The target is the Lipocalin-like domain-containing protein from Bacteroides.

Target sequence: MKRNLVYLLMLVCSVTLFTGCSDDDDDKVNPFGTYAGTLDVVLTTLGDEPIPFQSSESVQLIKGSSDTNFSFLLKNLILNPGADGAMPIGHINIDNIDLVSVKDGEYTFTKKISNLTIAAGDKAGIDKDGWMGPTLGVLYPAGIPVELEGTIKGNKVTVNLKIVLEDMMDIAVKFAGTK

Starting minibinder sequence: SKEEELREKLNILKTNANRGEKVNKSLRPTKYTKEIEETVKEIKRLADIGKEENLEEAKELLILLYRLVFRALKAQ

The two are predicted to dock like this:
């Protein structure tokens, strides 16, 4: 009887330790981090029908100056509307985004800037000079207009991103992912 | 210097014209194939001349090149 009670107590302690209940504050899901999911892209060129495509991607919401401020990062954006026609863009990084709490575990955000700059990506198999991002800085020296919005519910995020390349195309990005 | 910056920008445009050329060569011919080839050739010619006034024209041609390439991709 005493030995069985001791084993039961050890099992209870072990289960508690395995669930990580000491410093793990799981009552609130941290909205920052890496979300993995699906990127739905629609390219709209002047006078043409939209060109849709999909890929599996990750986005990062990186805590900024406070718990209500963050940076958005979509690494290695590649436009691939067809079989052999991939055009690597680069890193889409938008800083200083306010995170608005709607209710417990639910947030929204929106950001509009006129001066996006796009860095070369770092994906293996693509040389640094193969990324369009730096070239877009030469084409658009005042920067690129971008609109960003999204929602976070628990471990799920949705993002709508629109990049406007004057006289060339609009890039509409929808992301849905989880962490 | 200003001259070094100009050369760098023109080299960037030339490099991207070469990428557009590679994409065009990988596609089945379309009604855009010849215009893409001519646009690439003109960007390279302007970049080799290397004057400030050539930079603005080369930028406009590269924007056109990207539109033509995406139209050619759609036509596949």
């Amino acid at each position: 009887m005493k030995r069985n009670l001791v084993y039961l107590l050890m099992l209870v302690c072990s289960v508690t330790l395995f669930t990580g209940c000491s410093d793990d504050d799981d009552d609130k899901v941290n909205p920052f981090g890496t979300y993995a999911g699906t990127l739905d892209v629609v390219l709209t060129t002047l006078g043409d029908e939209p060109i849709p495509f999909q890929s599996s991607e990750s986005v990062q919401l990186i805590k900024g100056s406070s718990d209500t401020n963050f940076s958005f990062l979509l690494k290695n954006l590649i436009l691939n509307p067809g079989a052999d026609g991939a055009m690597p863009i680069g890193h889409i990084n938008i800083d200083n985004i306010d995170l608005v709490s709607v209710k417990d575990g639910e947030y929204t955000f929106t950001k509009k800037i006129s001066n996006l700059t796009i860095a070369a990506g770092d994906k293996a198999g693509i040389d640094k000079d193969g990324w369009m991002g730096p070239t877009l800085g030469v084409l658009y020296p005042a920067g690129i207009p971008v609109e960003l919005e999204g929602t976070i519910k628990g471990n799920k995020v949705t993002v709508n991103l629109k990049i406007v390349l004057e006289d060339m195309m609009d890039i509409a990005v929808k992301f849905a992912g989880t962490k | 210097s200003k001259e070094e910056e100009l050369r760098e920008k023109l080299n960037i445009l030339k490099t991207n014209a070469n990428r557009g050329e590679k994409v065009n060569k990988s596609l089945r011919p379309t009604k855009y194939t010849k215009e893409i080839e001519e646009t690439v050739k003109e960007i390279k010619r302007l970049a080799d001349i290397g004057k400030e006034e050539n930079l603005e024209e080369a930028k406009e041609l590269l924007i056109l090149l990207y539109r033509l390439v995406f139209r050619a991709l759609k036509a596949q």

All structures and changes in binding described here were predicted by computation, not observed in experiments.

## Step 1: K59Q

With K59Q, in its third helix, the binder was predicted to bind far more weakly. Lys59 had lain against the target's Val138 and Leu139 and hydrogen-bonded to the Val138 backbone. Glutamine is shorter and uncharged, so reach or charge may have mattered, but the variant could not be placed reliably enough to tell. The starting design remained the parent sequence.

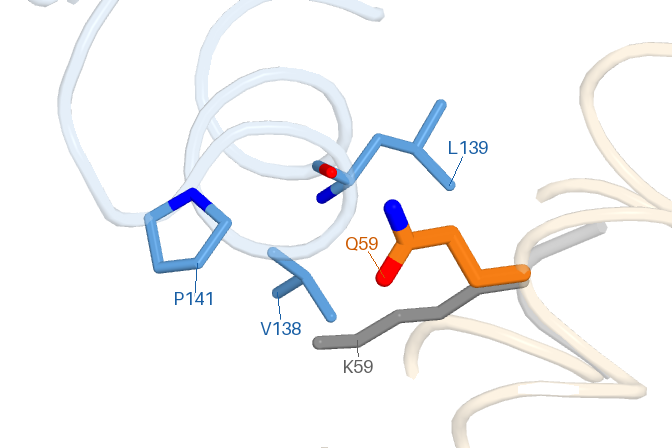
K59Q laid onto the earlier pose, with the old side chain in gray, the new one in orange, and the target's Val138, Leu139 and Pro141 in blue. In every panel, a dashed line is a polar contact in that particular model; the description keeps to bonds found in a majority of the models.

## Step 2: K74I

The substitution K74I, near the end of the third helix, made predicted binding much weaker and was dropped. Lys74 had touched the target's Glu49 and Ile51, donating a hydrogen bond to the Glu49 backbone. Isoleucine kept only the Ile51 contact. Its short hydrocarbon side chain cannot donate a hydrogen bond, which probably explains the loss.

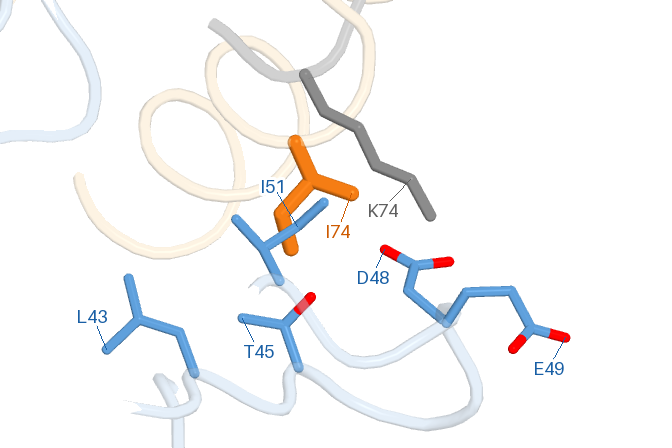
K74I, with target residues including Asp48, Glu49 and Ile51.

## Step 3: L73I and K74R

A variant carrying both L73I and K74R was predicted to bind more tightly and became the parent sequence. Ile73 rested on the target's Gly85, as leucine had. Arg74 preserved the hydrogen bond to the target's Glu49 backbone and the contact with Ile51, though it no longer packed against Glu49. Such similar contacts do not explain the gain, and neither substitution can be credited alone.

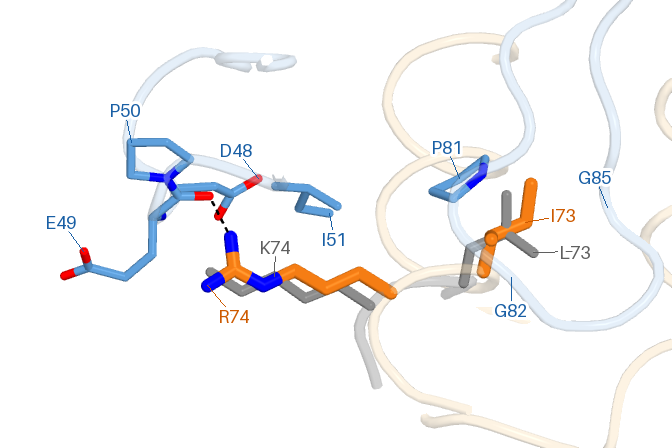
L73I and K74R, with target residues including Glu49, Ile51 and Gly85.

## Step 4: T15I

Predicted binding was essentially unchanged by T15I, in the first helix. Threonine had sat against the target's Asp129, whereas isoleucine only grazed it, suggesting that this contact contributed little. The parent sequence kept Thr15.

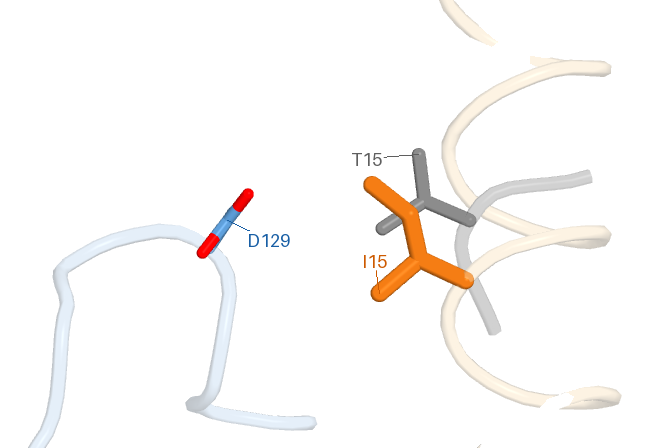
T15I beside the target's Asp129.

## Step 5: R19P

The R19P variant was predicted to bind more weakly and was set aside. Arg19, in the first helix, had touched the target's Pro88. Proline made no lasting contact, and the binder took up a different pose. Proline lacks the backbone amide hydrogen that a helix uses, so distortion of the helix may have added to the cost of removing arginine.

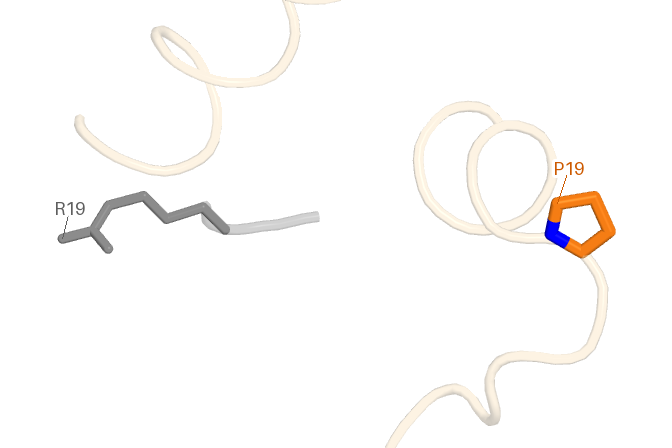
R19P, with the old binder laid onto the new pose and no target residue near enough to draw.

## Step 6: K59R and R71T

Together, K59R and R71T in the third helix gave far weaker predicted binding, and neither was kept. Lys59 had engaged the target's Val138 and Leu139, while Arg71 had formed a salt bridge with its Asp48 and a hydrogen bond to its Leu46 backbone. The variant had no dependable pose. Threonine cannot form a salt bridge, and arginine has a broader tip than lysine, so either change could have been responsible.

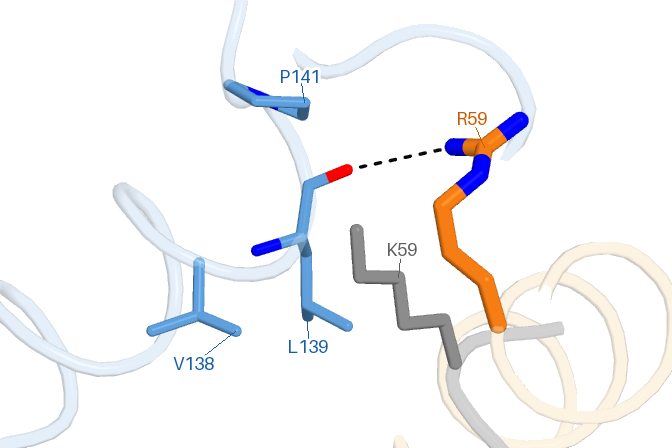
K59R near the target's Val138, Leu139 and Pro141.

## Step 7: I12D

After I12D, in the first helix, the design was predicted to bind much more weakly. Ile12 had nestled against Thr135 and Val138 on a helical part of the target, and with aspartate no trustworthy arrangement of the complex emerged. Pressing a charge against a largely nonpolar patch strips away its water with little in return, a likely reason for the result. Ile12 stayed.

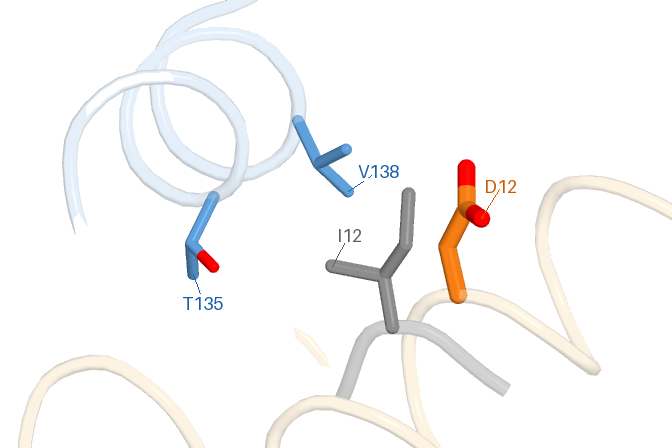
I12D with the target's Thr135 and Val138.

## Step 8: F70I

F70I, in the third helix, led to tighter predicted binding and entered the parent sequence. Phe70 had been in contact with the target's Leu43, Ile51 and Met169, while isoleucine met Thr45, Met87 and Met169, all on strands. The binder's Ile73 also gained a contact with the target's Gly82. A smaller side chain that was still hydrophobic may have let this end of the helix settle more comfortably.

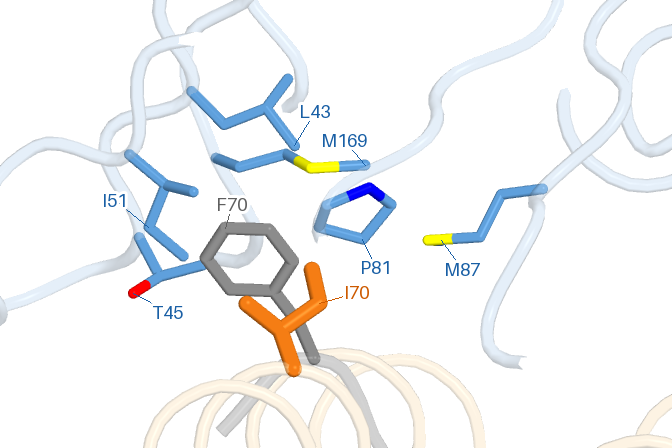
F70I among target residues including Leu43, Thr45, Ile51, Met87 and Met169.

## Step 9: N16F

With N16F, in the first helix, binding was predicted to be weaker, so Asn16 was retained. Asparagine had hydrogen-bonded to the target's Thr135, whereas phenylalanine spread across Trp131, Met132 and Thr135 without that bond. Other contacts came and went: the binder's Arg74 gained a salt bridge to the target's Asp48, for example, while the binder's Ile12 and Arg67 left the target's Val138 and Met168, respectively. The bulky ring may have made room for itself at the expense of packing elsewhere.

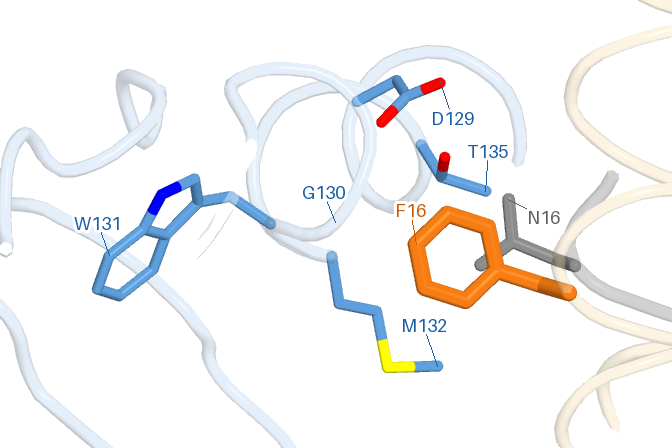
N16F with target residues including Trp131, Met132 and Thr135.

## Step 10: I70G and R74V

The variant combining I70G and R74V was predicted to bind far more weakly and was discarded. Ile70 had covered the target's Thr45, Met87 and Met169, and Arg74 had hydrogen-bonded to its backbone at Glu49 and Pro50. In a different pose, Gly70 merely brushed the target's Thr135 and Val74 lay against its Asp129. Removing hydrophobic bulk and hydrogen bonding together probably unseated the helix, although their shares cannot be separated.

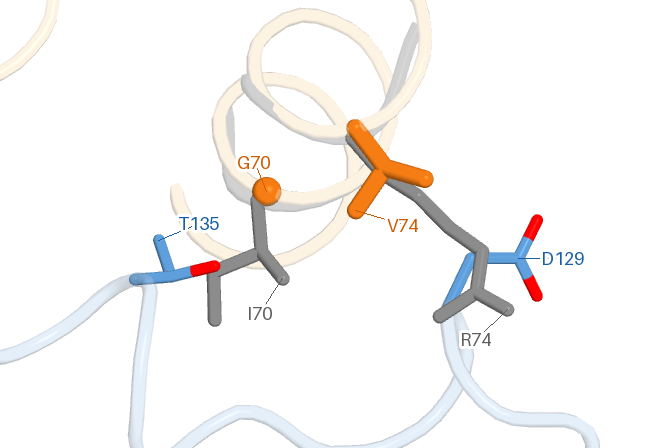
I70G and R74V, with the old binder laid onto the new pose beside the target's Asp129 and Thr135.

## Step 11: R74L

R74L alone greatly weakened predicted binding and was not adopted. Leucine touched the target's Asp48 and Ile51 but could not replace arginine's hydrogen bonds to the Glu49 and Pro50 backbone. The binder's neighbouring Ile73 also lost the target's Gly82. As with isoleucine in step 2, nonpolar contact seemed a poor exchange for hydrogen bonding to this target loop.

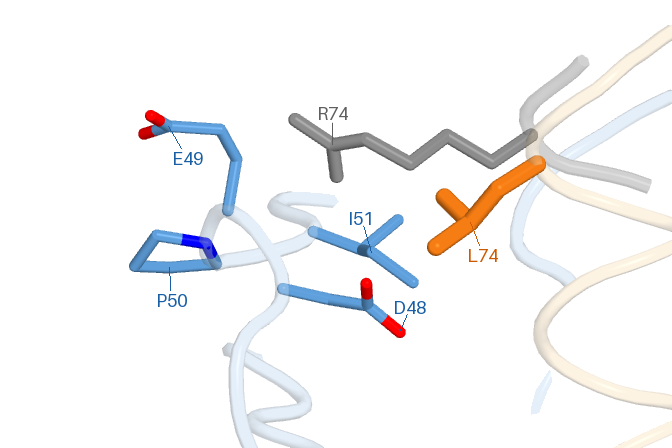
R74L alongside the target's Asp48, Glu49, Pro50 and Ile51.

## Step 12: I63R

The I63R variant was predicted to bind about as tightly as the parent sequence, which stayed as it was. At this third-helix position, both side chains contacted the target's Leu139, Tyr140, Asp167 and Met168. Arginine has a long hydrocarbon stem beneath its charged tip, and that stem may have stood in for isoleucine.

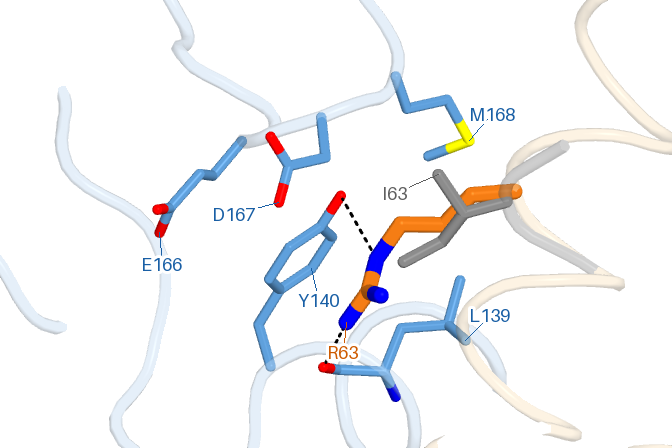
I63R with the target's Leu139, Tyr140, Glu166, Asp167 and Met168.

## Step 13: N16L

Much weaker binding was predicted for N16L, and it was not carried forward. Leucine gave up asparagine's hydrogen bond to the target's Thr135 and lay against Met132, Thr135 and Leu139. The pose shifted, and the binder's Arg19, Ile63 and Ile70 parted from the target's Gly130, Leu139 and Met87, respectively. Like phenylalanine, this larger nonpolar residue appeared to add local contact while disturbing the wider fit.

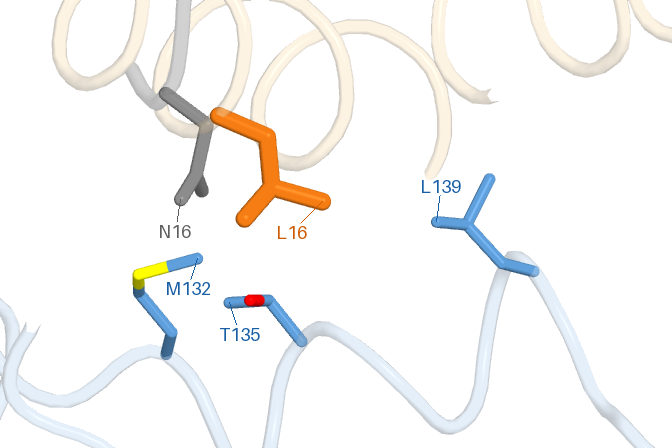
N16L against the target's Met132, Thr135 and Leu139.

## Step 14: R19F and R74K

When R19F was paired with R74K, the binder was predicted to bind far more weakly, and both were dropped. In the parent sequence, Arg19 now formed a salt bridge with the target's Asp129 and touched Gly130; phenylalanine met the target's Pro88 instead. Lys74 still contacted the target's Glu49 and Ile51, but without arginine's backbone hydrogen bonds. Polar interactions were lost at both sites, and either loss may have contributed.

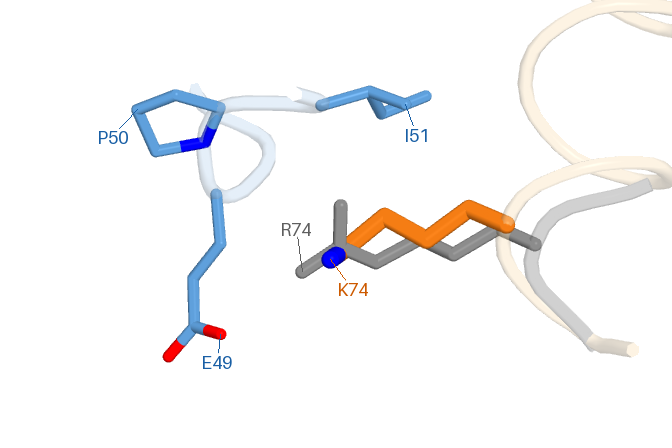
R74K with the target's Glu49, Pro50 and Ile51.

## Step 15: R19M

The substitution R19M weakened predicted binding, leaving the parent sequence unchanged. Methionine maintained the contact with the target's Gly130 but lost the salt bridge to Asp129. Because methionine is long and flexible like arginine but neutral, the comparison suggests that positive charge was useful here.

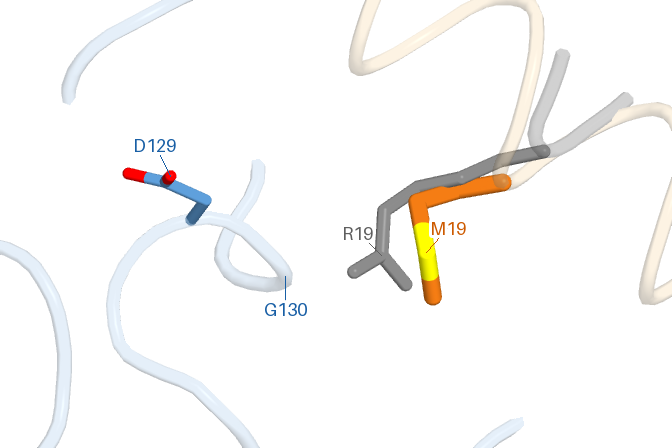
R19M next to the target's Asp129 and Gly130.

## Step 16: R67Q

With R67Q, in the third helix, the design was predicted to bind more weakly, so Arg67 remained. Arginine had touched the target's Leu46 and Met168 and hydrogen-bonded to the Asp167 backbone. Glutamine bonded to the backbone of both Asp167 and Met168 but no longer reached Leu46. The added hydrogen bonding apparently did not make up for the lost reach, or for the lost positive charge near acidic target residues.

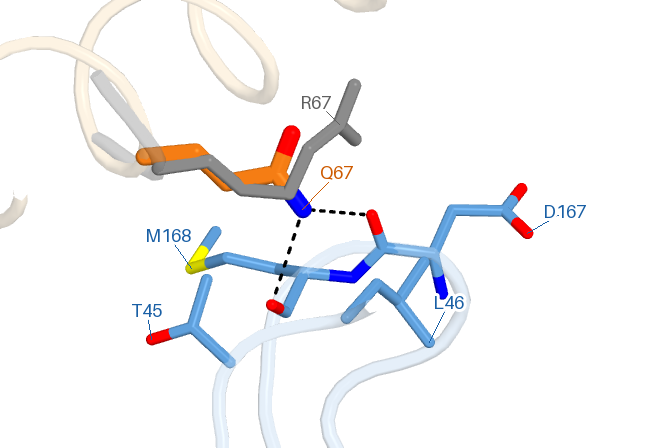
R67Q among the target's Thr45, Leu46, Asp167 and Met168.

## Step 17: L62T

The L62T variant, altered in the third helix, was predicted to bind more tightly and became the parent sequence. Threonine touched the target's Leu139 just as leucine had. Elsewhere, the binder's Tyr66 gained contacts with the target's Thr135 and Leu139, and Arg67 with the target's Thr45, so the smaller residue may have allowed closer packing. The gain came even though the binder's Asn16 and Lys59 lost their hydrogen bonds and its Ile70 left the target's Thr45.

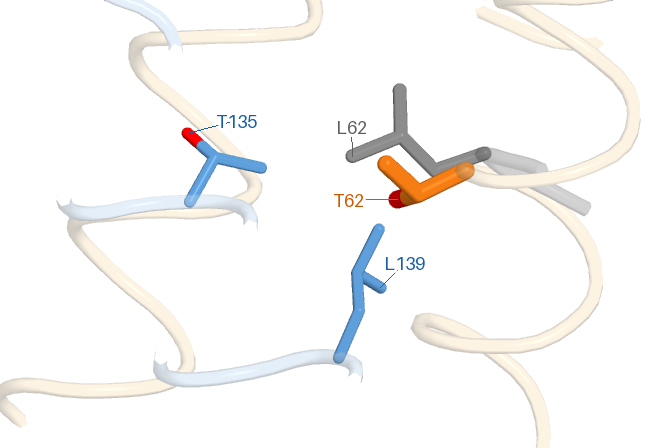
L62T with the target's Thr135 and Leu139.

## Step 18: L55I

L55I, in the third helix, made no appreciable difference to predicted binding and was not kept. Leu55 had only skimmed the target's Val138, and isoleucine had no consistent contact, as suits a position at the rim of the interface. The binder's Lys59 regained its hydrogen bond to the Val138 backbone without evident benefit.

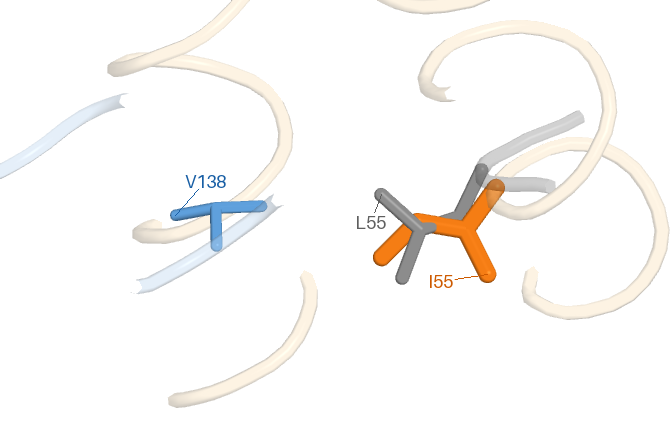
L55I near the target's Val138.

## The resulting design

The best design of the series came from step 17 and carried L62T, F70I, L73I and K74R. It was predicted to bind far more tightly than the starting design, with a confidently modelled interface.

Final sequence: SKEEELREKLNILKTNANRGEKVNKSLRPTKYTKEIEETVKEIKRLADIGKEENLEEAKELTILLYRLVIRAIRAQ

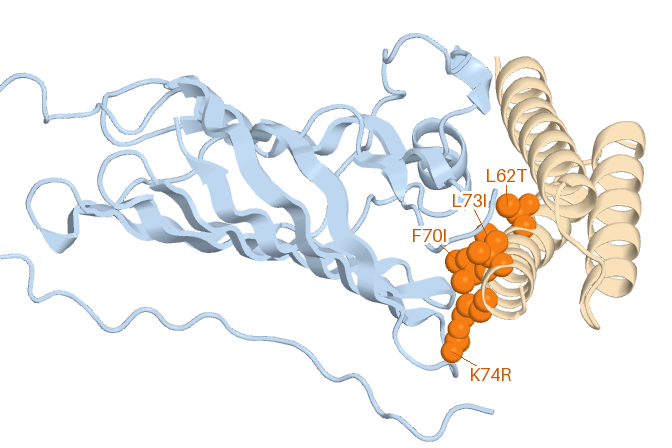
The whole final complex, with the target in pale blue, the binder in pale orange and the side chains changed by L62T, F70I, L73I and K74R as orange spheres.

## What the target wants from a binder

The predictions favored a largely hydrophobic centre. The binder's Ile12 covered the target's Thr135 and Val138, Tyr66 spanned its Met87, Met132, Leu139 and Met168, and Ile70 finished against its Leu43 and Met87. More bulk was not always helpful: isoleucine outranked phenylalanine at binder position 70, threonine outranked leucine at 62, and compact, polar asparagine outranked both leucine and phenylalanine at 16.

Around that centre, they favored long, positively charged binder side chains: Arg19 near the target's Asp129, Arg67 at its Asp167 backbone, Arg74 at its Glu49 backbone, and Lys59 beside its Val138. The binder's Arg71 paired with the target's Asp48 and Ile73 lay along the target loop around Gly82, though neither position was varied alone. Binder positions 15, 55 and 63 tolerated the substitutions tried.

The changes to avoid, on these predictions, were an acidic residue at 12, a large nonpolar one at 16, proline within the first helix at 19, and neutral replacements for the basic residues at 19, 59, 67 and 74.